# Substitutions in a nanobody against a Neisseria gonorrhoeae glycosyltransferase

The surface this nanobody covers is a patch of helices and neighbouring loops on a glycosyltransferase family 2 protein from Neisseria gonorrhoeae. It mixes nonpolar side chains with amides, charged groups and exposed backbone.

Target sequence: MQPLVSVLICAYNVEKYFAQSLATVVNQTWRNLDILIVDDGSTDGTLAIAKDFQKRDSRIKILAQAQNSGLIPSLNIGLDELAKSGGGGYIARTDADDIAAPGWIEKIVGEMEKDRSIIEMGAWREILSE

Starting nanobody: QVQLVESGGGLVQAGGSLRLSCTASGYTSRIILMAWYRQAPGKERELVAAIYPNFGPIYADSVKGRFTISRDNTKNTVSLQMDSLKPEDTAVYYCNALDADYERDRVYDFWGQGTQVTVSS

Structure prediction before any mutation:
């Protein structure tokens, strides 16, 4: 079975590209995903796009902030939420305005599995973003 | 190569309707999104509506209830029915398609040339 990969996406005022970005995440060759979107108080259509995708893909969860706090606080909010699940998978981060290659997750997990014996620590293995 | 061909733009009075159409010609691997974007003078391009082949449509808040995106029976044509048009809808409308090529591990981002929609008050 494919190990779980939690995709963390921090979004703020990215309505221009967010539908394209999310389409590439939901269509990854790696199917065993949780997709956590932290909306950092967007004032444009970003949150509405996230909610529309969530209606159609049960792997998507949304944390919507009342006000913009910046990238680092948003990442920490997302990481804290993922920590509640108790670990046992990988975390991948992507920008809300990026187009992900179809095999992005599959390639990254493949590389991390090769290095498991050297760097495996704790409950989660972090995947550096592209 | 995929070519996106748009049609249906024009001049219309406020409150009127237009129907835009976009056809993807050429061979595609797997279209994962088709969308309409628009760009008004002096503004950045913005999403108007998107449709994913296995999911229903997505709309910008500014057009919900007035615009309807649909795919026709050919699967490579997307339409945008625009009703209750306002002067604020005046823009160049662009068709967009994302084609996922799983063999090359790339997503190709295709855009039409744009069609002008002008809504007079």
């Amino acid at each position: 079975m494919q190990p779980l990969v939690s995709v963390l996406i921090c979004a703020y005022n990215v309505e221009k590209y967010f539908a394209q970005s999310l389409a590439t995440v939901v269509n990854q060759t790696w199917r065993n995903l949780d997709i956590l979107i932290v909306d950092d108080g967007s004032t444009d259509g970003t949150l509405a796009i996230a909610k529309d995708f969530q209606k159609r893909d049960s792997r998507i969860k949304i944390l919507a902030q009342a006000q913009n706090s910046g990238l680092i606080p948003s990442l920490n909010i997302g990481l804290d939420e993922l920590a509640k699940s108790g670990g046992g998978g990988y975390i991948a981060r992507t920008d809300a305005d990026d187009i992900a290659a179809p095999g992005w997750i599959e390639k990254i997990v493949g590389e991390m599995e090769k290095d498991r014996s050297i760097i495996e620590m704790g409950a989660w293995r972090e995947i550096l973003s592209e | 190569q995929v070519q996106l061909v748009e049609s249906g733009g024009g001049l219309v009075q406020a409150g009127g309707s237009l129907r835009l159409s976009c056809t993807a010609s050429g061979y595609t691997s797997r279209i994962i999104l088709m969308a309409w974007y628009r760009q008004a003078p002096g503004k950045e391009r913005e999403l108007v509506a998107a449709i994913y082949p296995n999911f229903g449509p997505i709309y910008a808040d500014s057009v919900k209830g007035r615009f309807t995106i649909s795919r026709d029976n050919t699967k490579n044509t997307v339409s945008l029915q625009m009703d209750s048009l306002k002067p604020e809808d005046t823009a160049v409308y662009y068709c967009n398609a994302l084609d996922a090529d799983y063999e090359r591990d790339r997503v190709y981002d295709f855009w039409g040339q744009g069609t002008q929609v002008t809504v007079s008050s």

Residues are numbered sequentially along each chain, not by an antibody scheme. Of the binder's three variable loops, CDR1 starts against the target helix bearing A23 and N27, and CDR2 against the helix bearing F53 and R56. CDR3 reaches from target Q20 to the loop around target P102, while the framework meets target K16. All structures and binding outcomes described here come from computation, and none has been measured.

Candidate 1. I32R replaces a CDR1 isoleucine that rests against target A23, T24 and N27. With this substitution, affinity for the target will probably fall sharply. The variant cannot be placed reliably on the target, plausibly because a long, charged side chain fits poorly against this closely approached, uncharged stretch of helix. The starting design remains the parent, the best design so far, from which the next candidate is made.

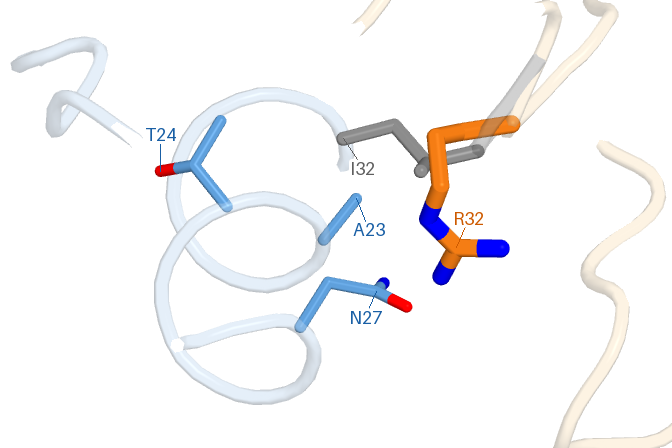
I32R is laid onto the parent's pose near target A23, T24 and N27, with the old side chain gray, the new one orange and target residues blue. In every panel, a dashed line is a polar contact in that particular model; only those that persist from model to model count as bonds in the text.

Candidate 2. N54D puts a negative charge at a CDR2 position with no consistent target contact. Carrying N54D, the binder is predicted to attach more firmly. The aspartate only grazes target N27, which explains little, though it may influence the loop's shape or the local electrostatics. This candidate becomes the parent.

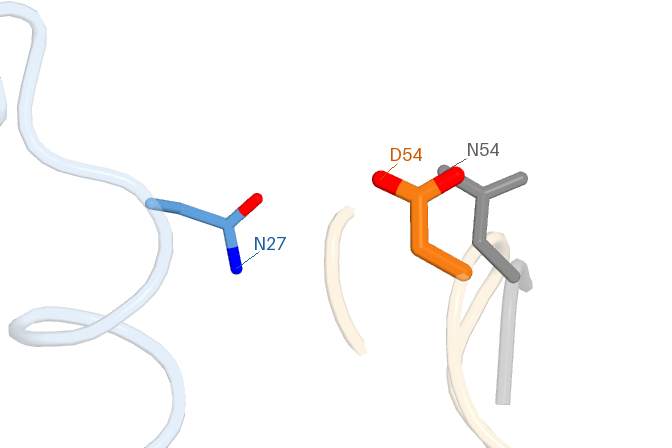
N54D is shown beside target N27.

Candidate 3. Y52W+D105S+V107I+D109S alters CDR2 and CDR3. In the parent, binder Y52 lies against target A23 and F53, and binder D105 hydrogen-bonds to the backbone of target G103. Binder V107 contacts target T24, I99 and P102, while binder D109 brushes target Q20 and I99. The binder bearing these substitutions is expected to engage the target far less tightly than the parent does. No dependable bound arrangement emerges. Crowding by the larger side chains or loss of the hydrogen bond could be responsible, and the whole set is dropped.

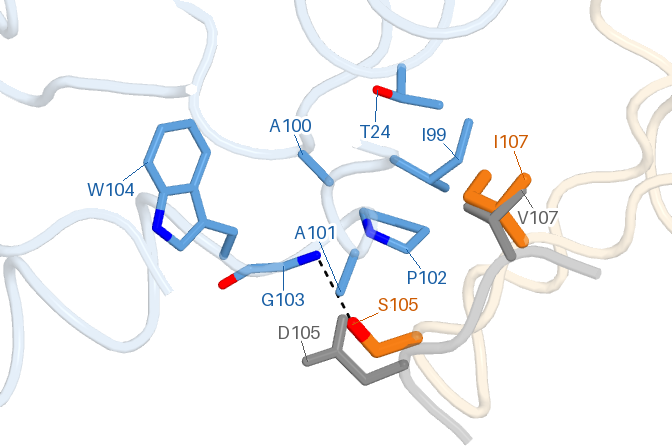
V107I and D105S are shown with target T24 and the stretch from I99 to W104.

Candidate 4. S29F+Y52I+F55G+G56P mainly changes CDR2. Binder Y52 contacts target A23 and F53, binder F55 leans on target V26 and R56, and binder G56 just reaches that arginine. S29, in CDR1, has no regular partner. Following these substitutions, the target is predicted to be bound better than by the parent, and all are carried forward. Binder I52 now meets target F53 and R56. The new proline also rests on that arginine, whereas binder G55 only skims it and F29 stays free. Proline may stiffen the loop while supplying a nonpolar surface, but no single substitution can take the credit.

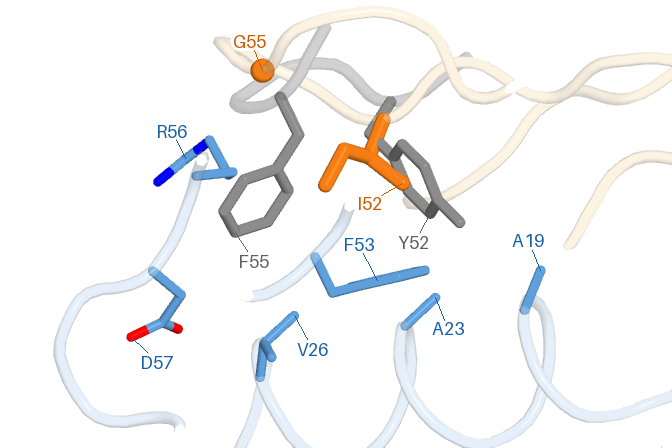
Y52I and F55G appear among target residues including A23, V26, F53 and R56.

Candidate 5. I52R replaces the newly acquired isoleucine, which sits against target F53 and R56. This variant is computed to bind much less tightly than the parent and is discarded. Its position on the target is uncertain. A likely reason is that it trades nonpolar packing for a positive charge right beside the target's own arginine.

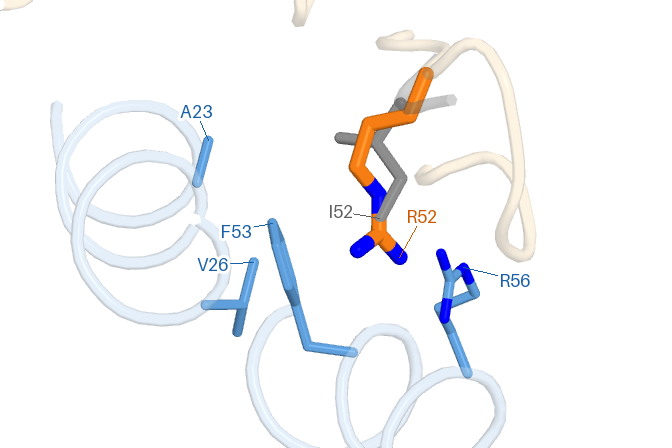
I52R is overlaid on the parent's pose with target A23, V26, F53 and R56.

Candidate 6. D105E lengthens a CDR3 aspartate that, in this parent, hydrogen-bonds to the backbone of target G103 and forms a salt bridge with target K107. The predicted verdict on D105E is greatly reduced binding, so the parent stands. Glutamate keeps the hydrogen bond but loses the salt bridge. Because the charge is unchanged, the result suggests that the placement of the carboxylate matters, down to one methylene group.

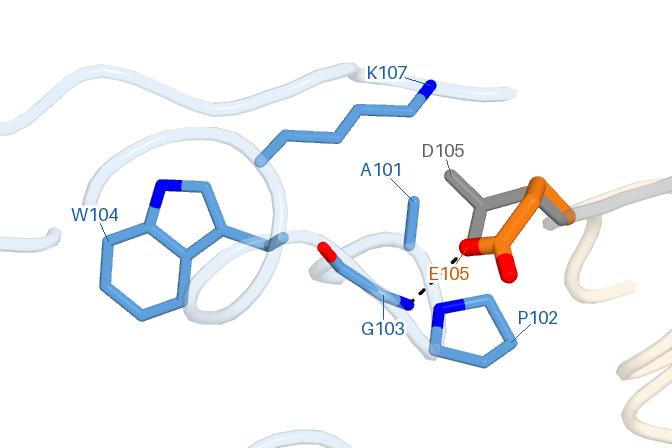
D105E is shown with target A101 through W104 and K107.

Candidate 7. D101R reverses the charge of a CDR3 residue that lightly touches target P102. With this change, affinity will probably drop steeply, and the aspartate is retained. The arginine finds no lasting partner, but losing so faint a contact hardly explains the effect. The aspartate may instead help CDR3 hold its shape.

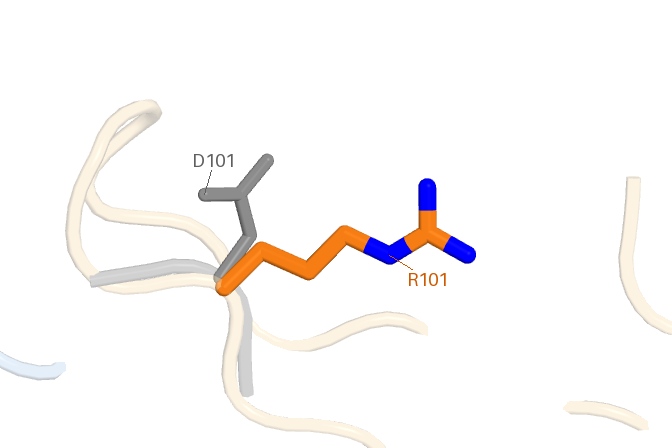
D101R is shown with no target residue near enough to draw.

Candidate 8. I32Y+P53N+G55K+Y59F spans CDR1 and CDR2. Binder I32 contacts target A23, T24 and N27, and the backbone of binder P53 hydrogen-bonds to target R56. Binder G55 and Y59 graze target R56 and D52, respectively. Carrying this set, the binder is expected to attach far less firmly, so none of it is kept. Binder Y32 misses target T24, binder N53 bonds to target N27, and binder K55 and F59 remain marginal. The backbone of binder P56 picks up a bond to target R56, but binder L33, Y102 and V107 lose contacts with target A23, N27 and T24, respectively. These losses along one helix suggest a disturbed fit there, without isolating its cause.

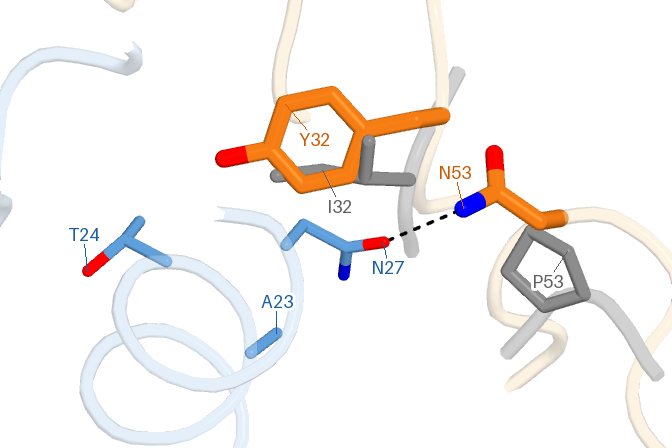
I32Y and P53N are shown with target A23, T24 and N27.

Candidate 9. Y102T shrinks a CDR3 tyrosine that hydrogen-bonds to the backbone of target N27 and lies against target T29 and P102. The binder bearing Y102T is modelled as engaging the target about as tightly as the parent does. Threonine gives up the bond but preserves both packing contacts, suggesting that the ring and its hydrogen bond are dispensable. The parent keeps its tyrosine.

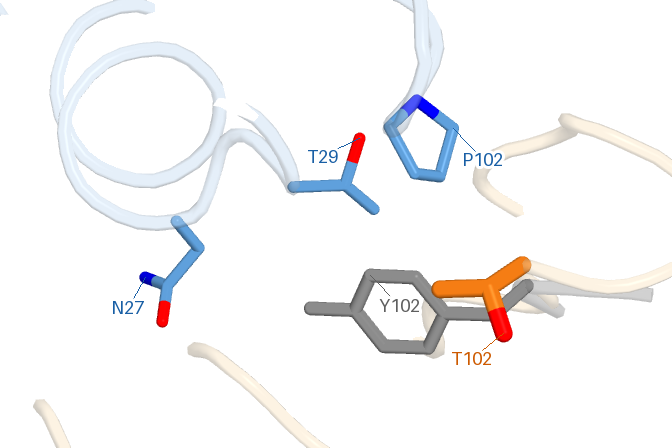
Y102T appears beside target N27, T29 and P102.

Candidate 10. D54N+P56T+L98I+D105Y touches CDR2 and CDR3. Binder D54 brushes target R56, binder P56 rests on that same arginine, and binder L98 contacts target Q20. Binder D105 bonds to target G103 and K107. Following these substitutions, the target is predicted to be bound far worse than by the parent, which stays in place. The model settles on no trustworthy complex. Undoing N54D and disturbing D105 are both suspects, given candidates 2 and 6, though the other changes may contribute.

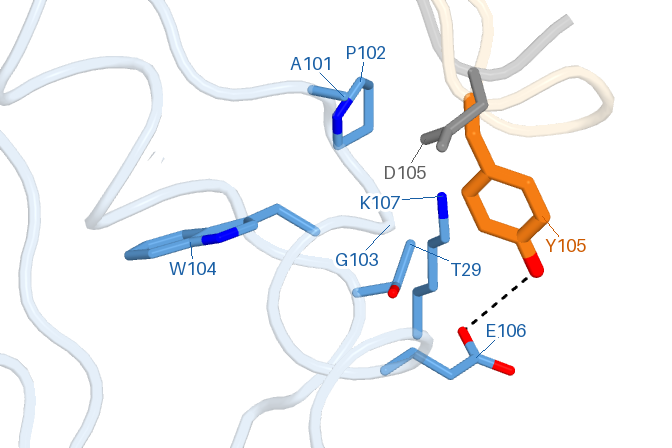
D105Y is shown among target residues including T29, P102, G103 and K107.

Candidate 11. P56L+I58A+Y102S+D105I changes the same loops. Binder P56 contacts target R56, and binder I58 contacts target D52 and F53. Binder Y102 meets target N27, T29 and P102, while binder D105 links to target G103 and K107. This variant is computed to bind much less tightly than the parent and is set aside. Without a reliable bound structure, its contacts cannot be read. Removing the carboxylate at binder position 105 and trimming the nonpolar surface at 58 are plausible costs.

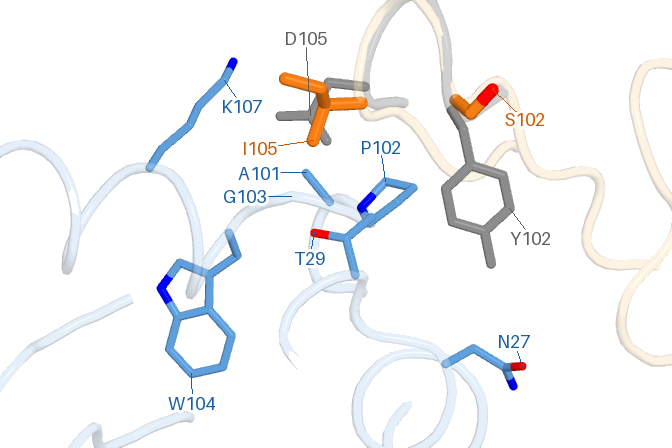
D105I and Y102S are laid onto the parent's pose near target N27, T29, P102, G103 and K107.

Candidate 12. R106D reverses the charge of a CDR3 arginine that only just reaches target P102. The predicted verdict on R106D is improved binding, making this the new parent. Aspartate makes the same glancing contact, so direct interactions do not explain the gain. Longer-range electrostatics or a change in the loop's preferred shape might.

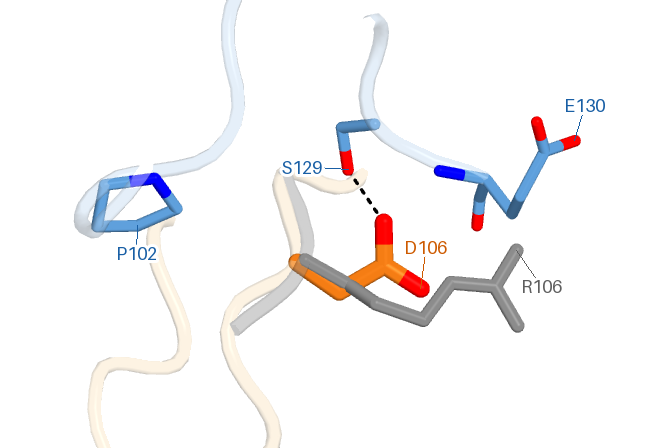
R106D is shown with target P102, S129 and E130.

Candidate 13. L33Y+G55V enlarges a CDR1 leucine lying against target A19 and A23, and a CDR2 glycine that skims target R56. With this pair, affinity will probably increase, and both pass into the parent. Binder Y33 keeps the leucine's partners and adds target Q20, while binder V55 reaches target F53. Binder Y37, I52 and I58 gain contacts with target Y17, A23 and I49, respectively, although binder I32 loses target A23 and binder V107 loses target T24. Fuller packing across both helices is the likely benefit, but each substitution's share is unknown.

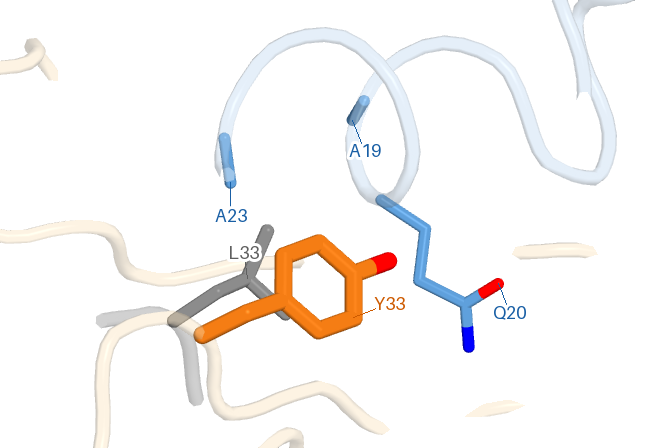
L33Y appears with target A19, Q20 and A23.

Candidate 14. V55L adds one carbon to the valine resting on target F53. Carrying V55L, the binder is predicted to attach less firmly, so valine stays. Leucine contacts both target F53 and R56, yet binder Y37 loses its packing against target K16, and binder P56 no longer rests on target K55. The longer side chain may gain its extra contact by nudging the rest of the interface out of place.

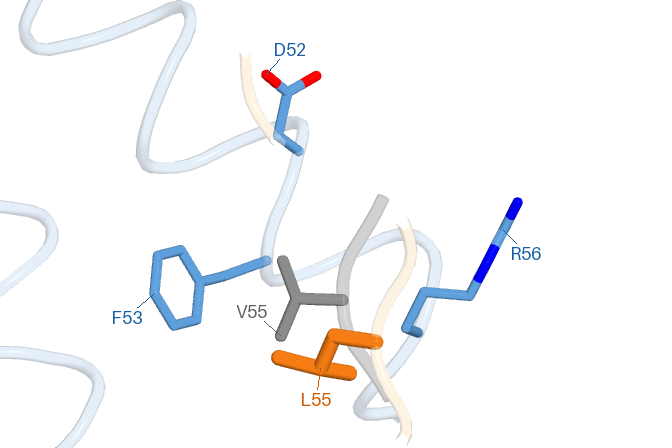
V55L is shown beside target D52, F53 and R56.

Candidate 15. I58Y replaces a CDR2 isoleucine that now lies against target I49 and F53. The binder bearing I58Y is expected to engage the target about as tightly as the parent does, and it is not adopted. The tyrosine hydrogen-bonds to target E15 and contacts target G45 and I49, leaving F53. The backbone of binder R45 gains a bond to target K16, and binder P56 shifts from target K55 to D52. However, binder Y33 and I52 both lose target A23, so gains and losses seem to cancel.

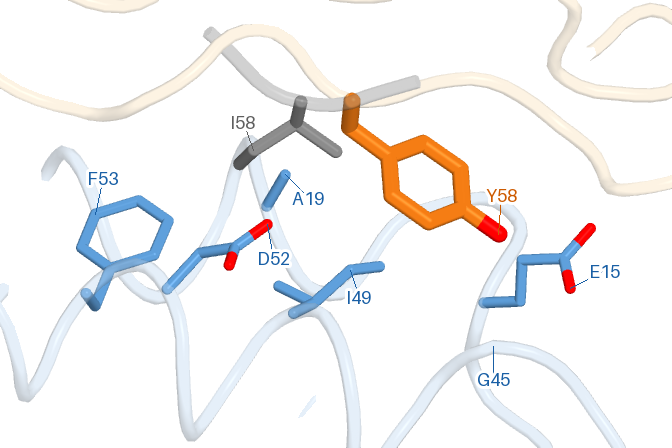
I58Y is shown among target residues including E15, G45, I49 and F53.

Candidate 16. L98I+Y102G alters CDR3, where the leucine contacts target Q20 and the tyrosine meets target N27, T29 and P102. Following this pair, the target is predicted to be bound worse than by the parent, and neither is kept. Binder I98 touches target Q20 and I99, but the glycine scarcely reaches target P102. Binder R30 gains a hydrogen bond to target N27, binder V107 slides from target P102 to A100 and A101, and binder D109 loses target I99. Since threonine is tolerated at binder position 102, glycine's missing side chain or added flexibility may be the cost, although L98I is never tested alone.

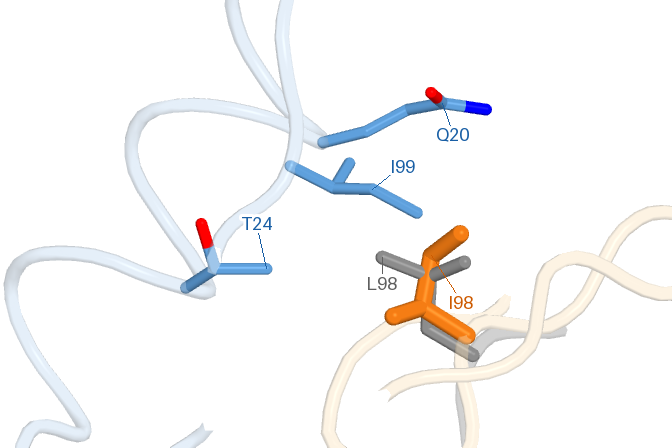
L98I appears with target Q20, T24 and I99.

Candidate 17. D105L puts a nonpolar side chain of similar shape in place of the aspartate that rests on target G103 and hydrogen-bonds to its backbone. This variant is computed to bind far less tightly than the parent and is dropped. The binder adopts a different pose, with the leucine against target A23. This suggests that the aspartate helps fix the orientation of the whole nanobody.

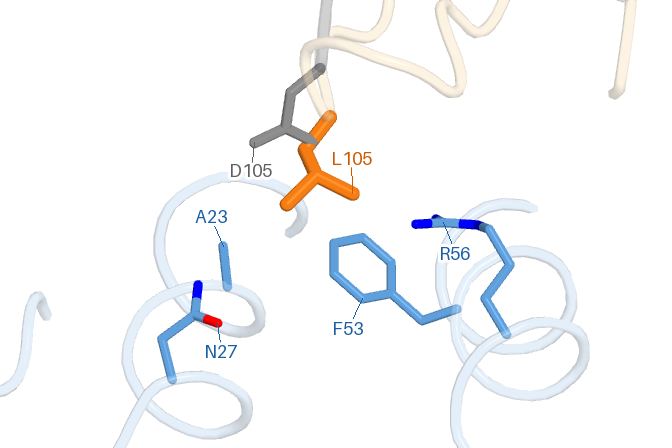
D105L is shown with the parent laid onto the new pose, near target A23, N27, F53 and R56.

The best design overall is candidate 13, which differs from the start by S29F+L33Y+Y52I+N54D+F55V+G56P+R106D. It is predicted to bind far better than the starting nanobody, with a confidently modelled interface.

Final nanobody: QVQLVESGGGLVQAGGSLRLSCTASGYTFRIIYMAWYRQAPGKERELVAAIIPDVPPIYADSVKGRFTISRDNTKNTVSLQMDSLKPEDTAVYYCNALDADYERDDVYDFWGQGTQVTVSS

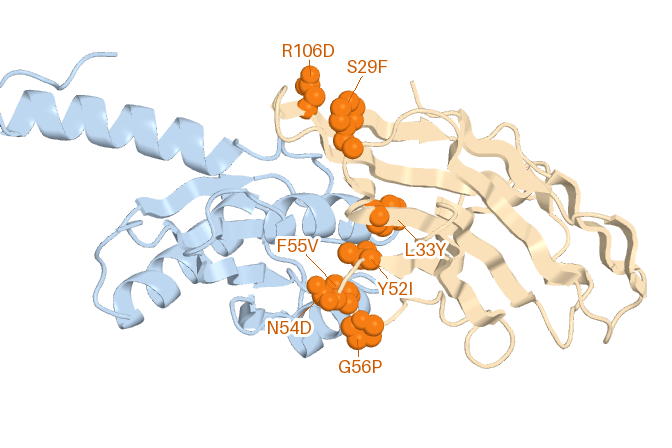
The final complex shows the target in pale blue, the binder in pale orange and the side chains that differ from the start as orange spheres.

On this target, the predictions favor closely fitted, uncharged side chains over the helices. Binder I32 and Y33 cover the target helix from A19 to N27. Binder I52, V55 and I58 gather around target F53, and binder P56 rests on target K55 and R56. Binder positions 58 and 102 have some latitude, accepting tyrosine and threonine, respectively.

Toward the edges, the predictions favor aspartate at binder position 105, bonded to the backbone of target G103, and at binder positions 54, 101 and 106, despite little direct contact. The final model also sets binder V107 against target I99 and P102, binder N96 and L98 against target Q20, and framework Y37 and E44 against target K16, though none of these is tested alone.

The predictions argue against arginine at binder positions 32, 52 and 101, leucine in place of valine at 55, and glycine at 102 combined with L98I. Most consistently, they disfavor every candidate that replaces binder D105, even with glutamate.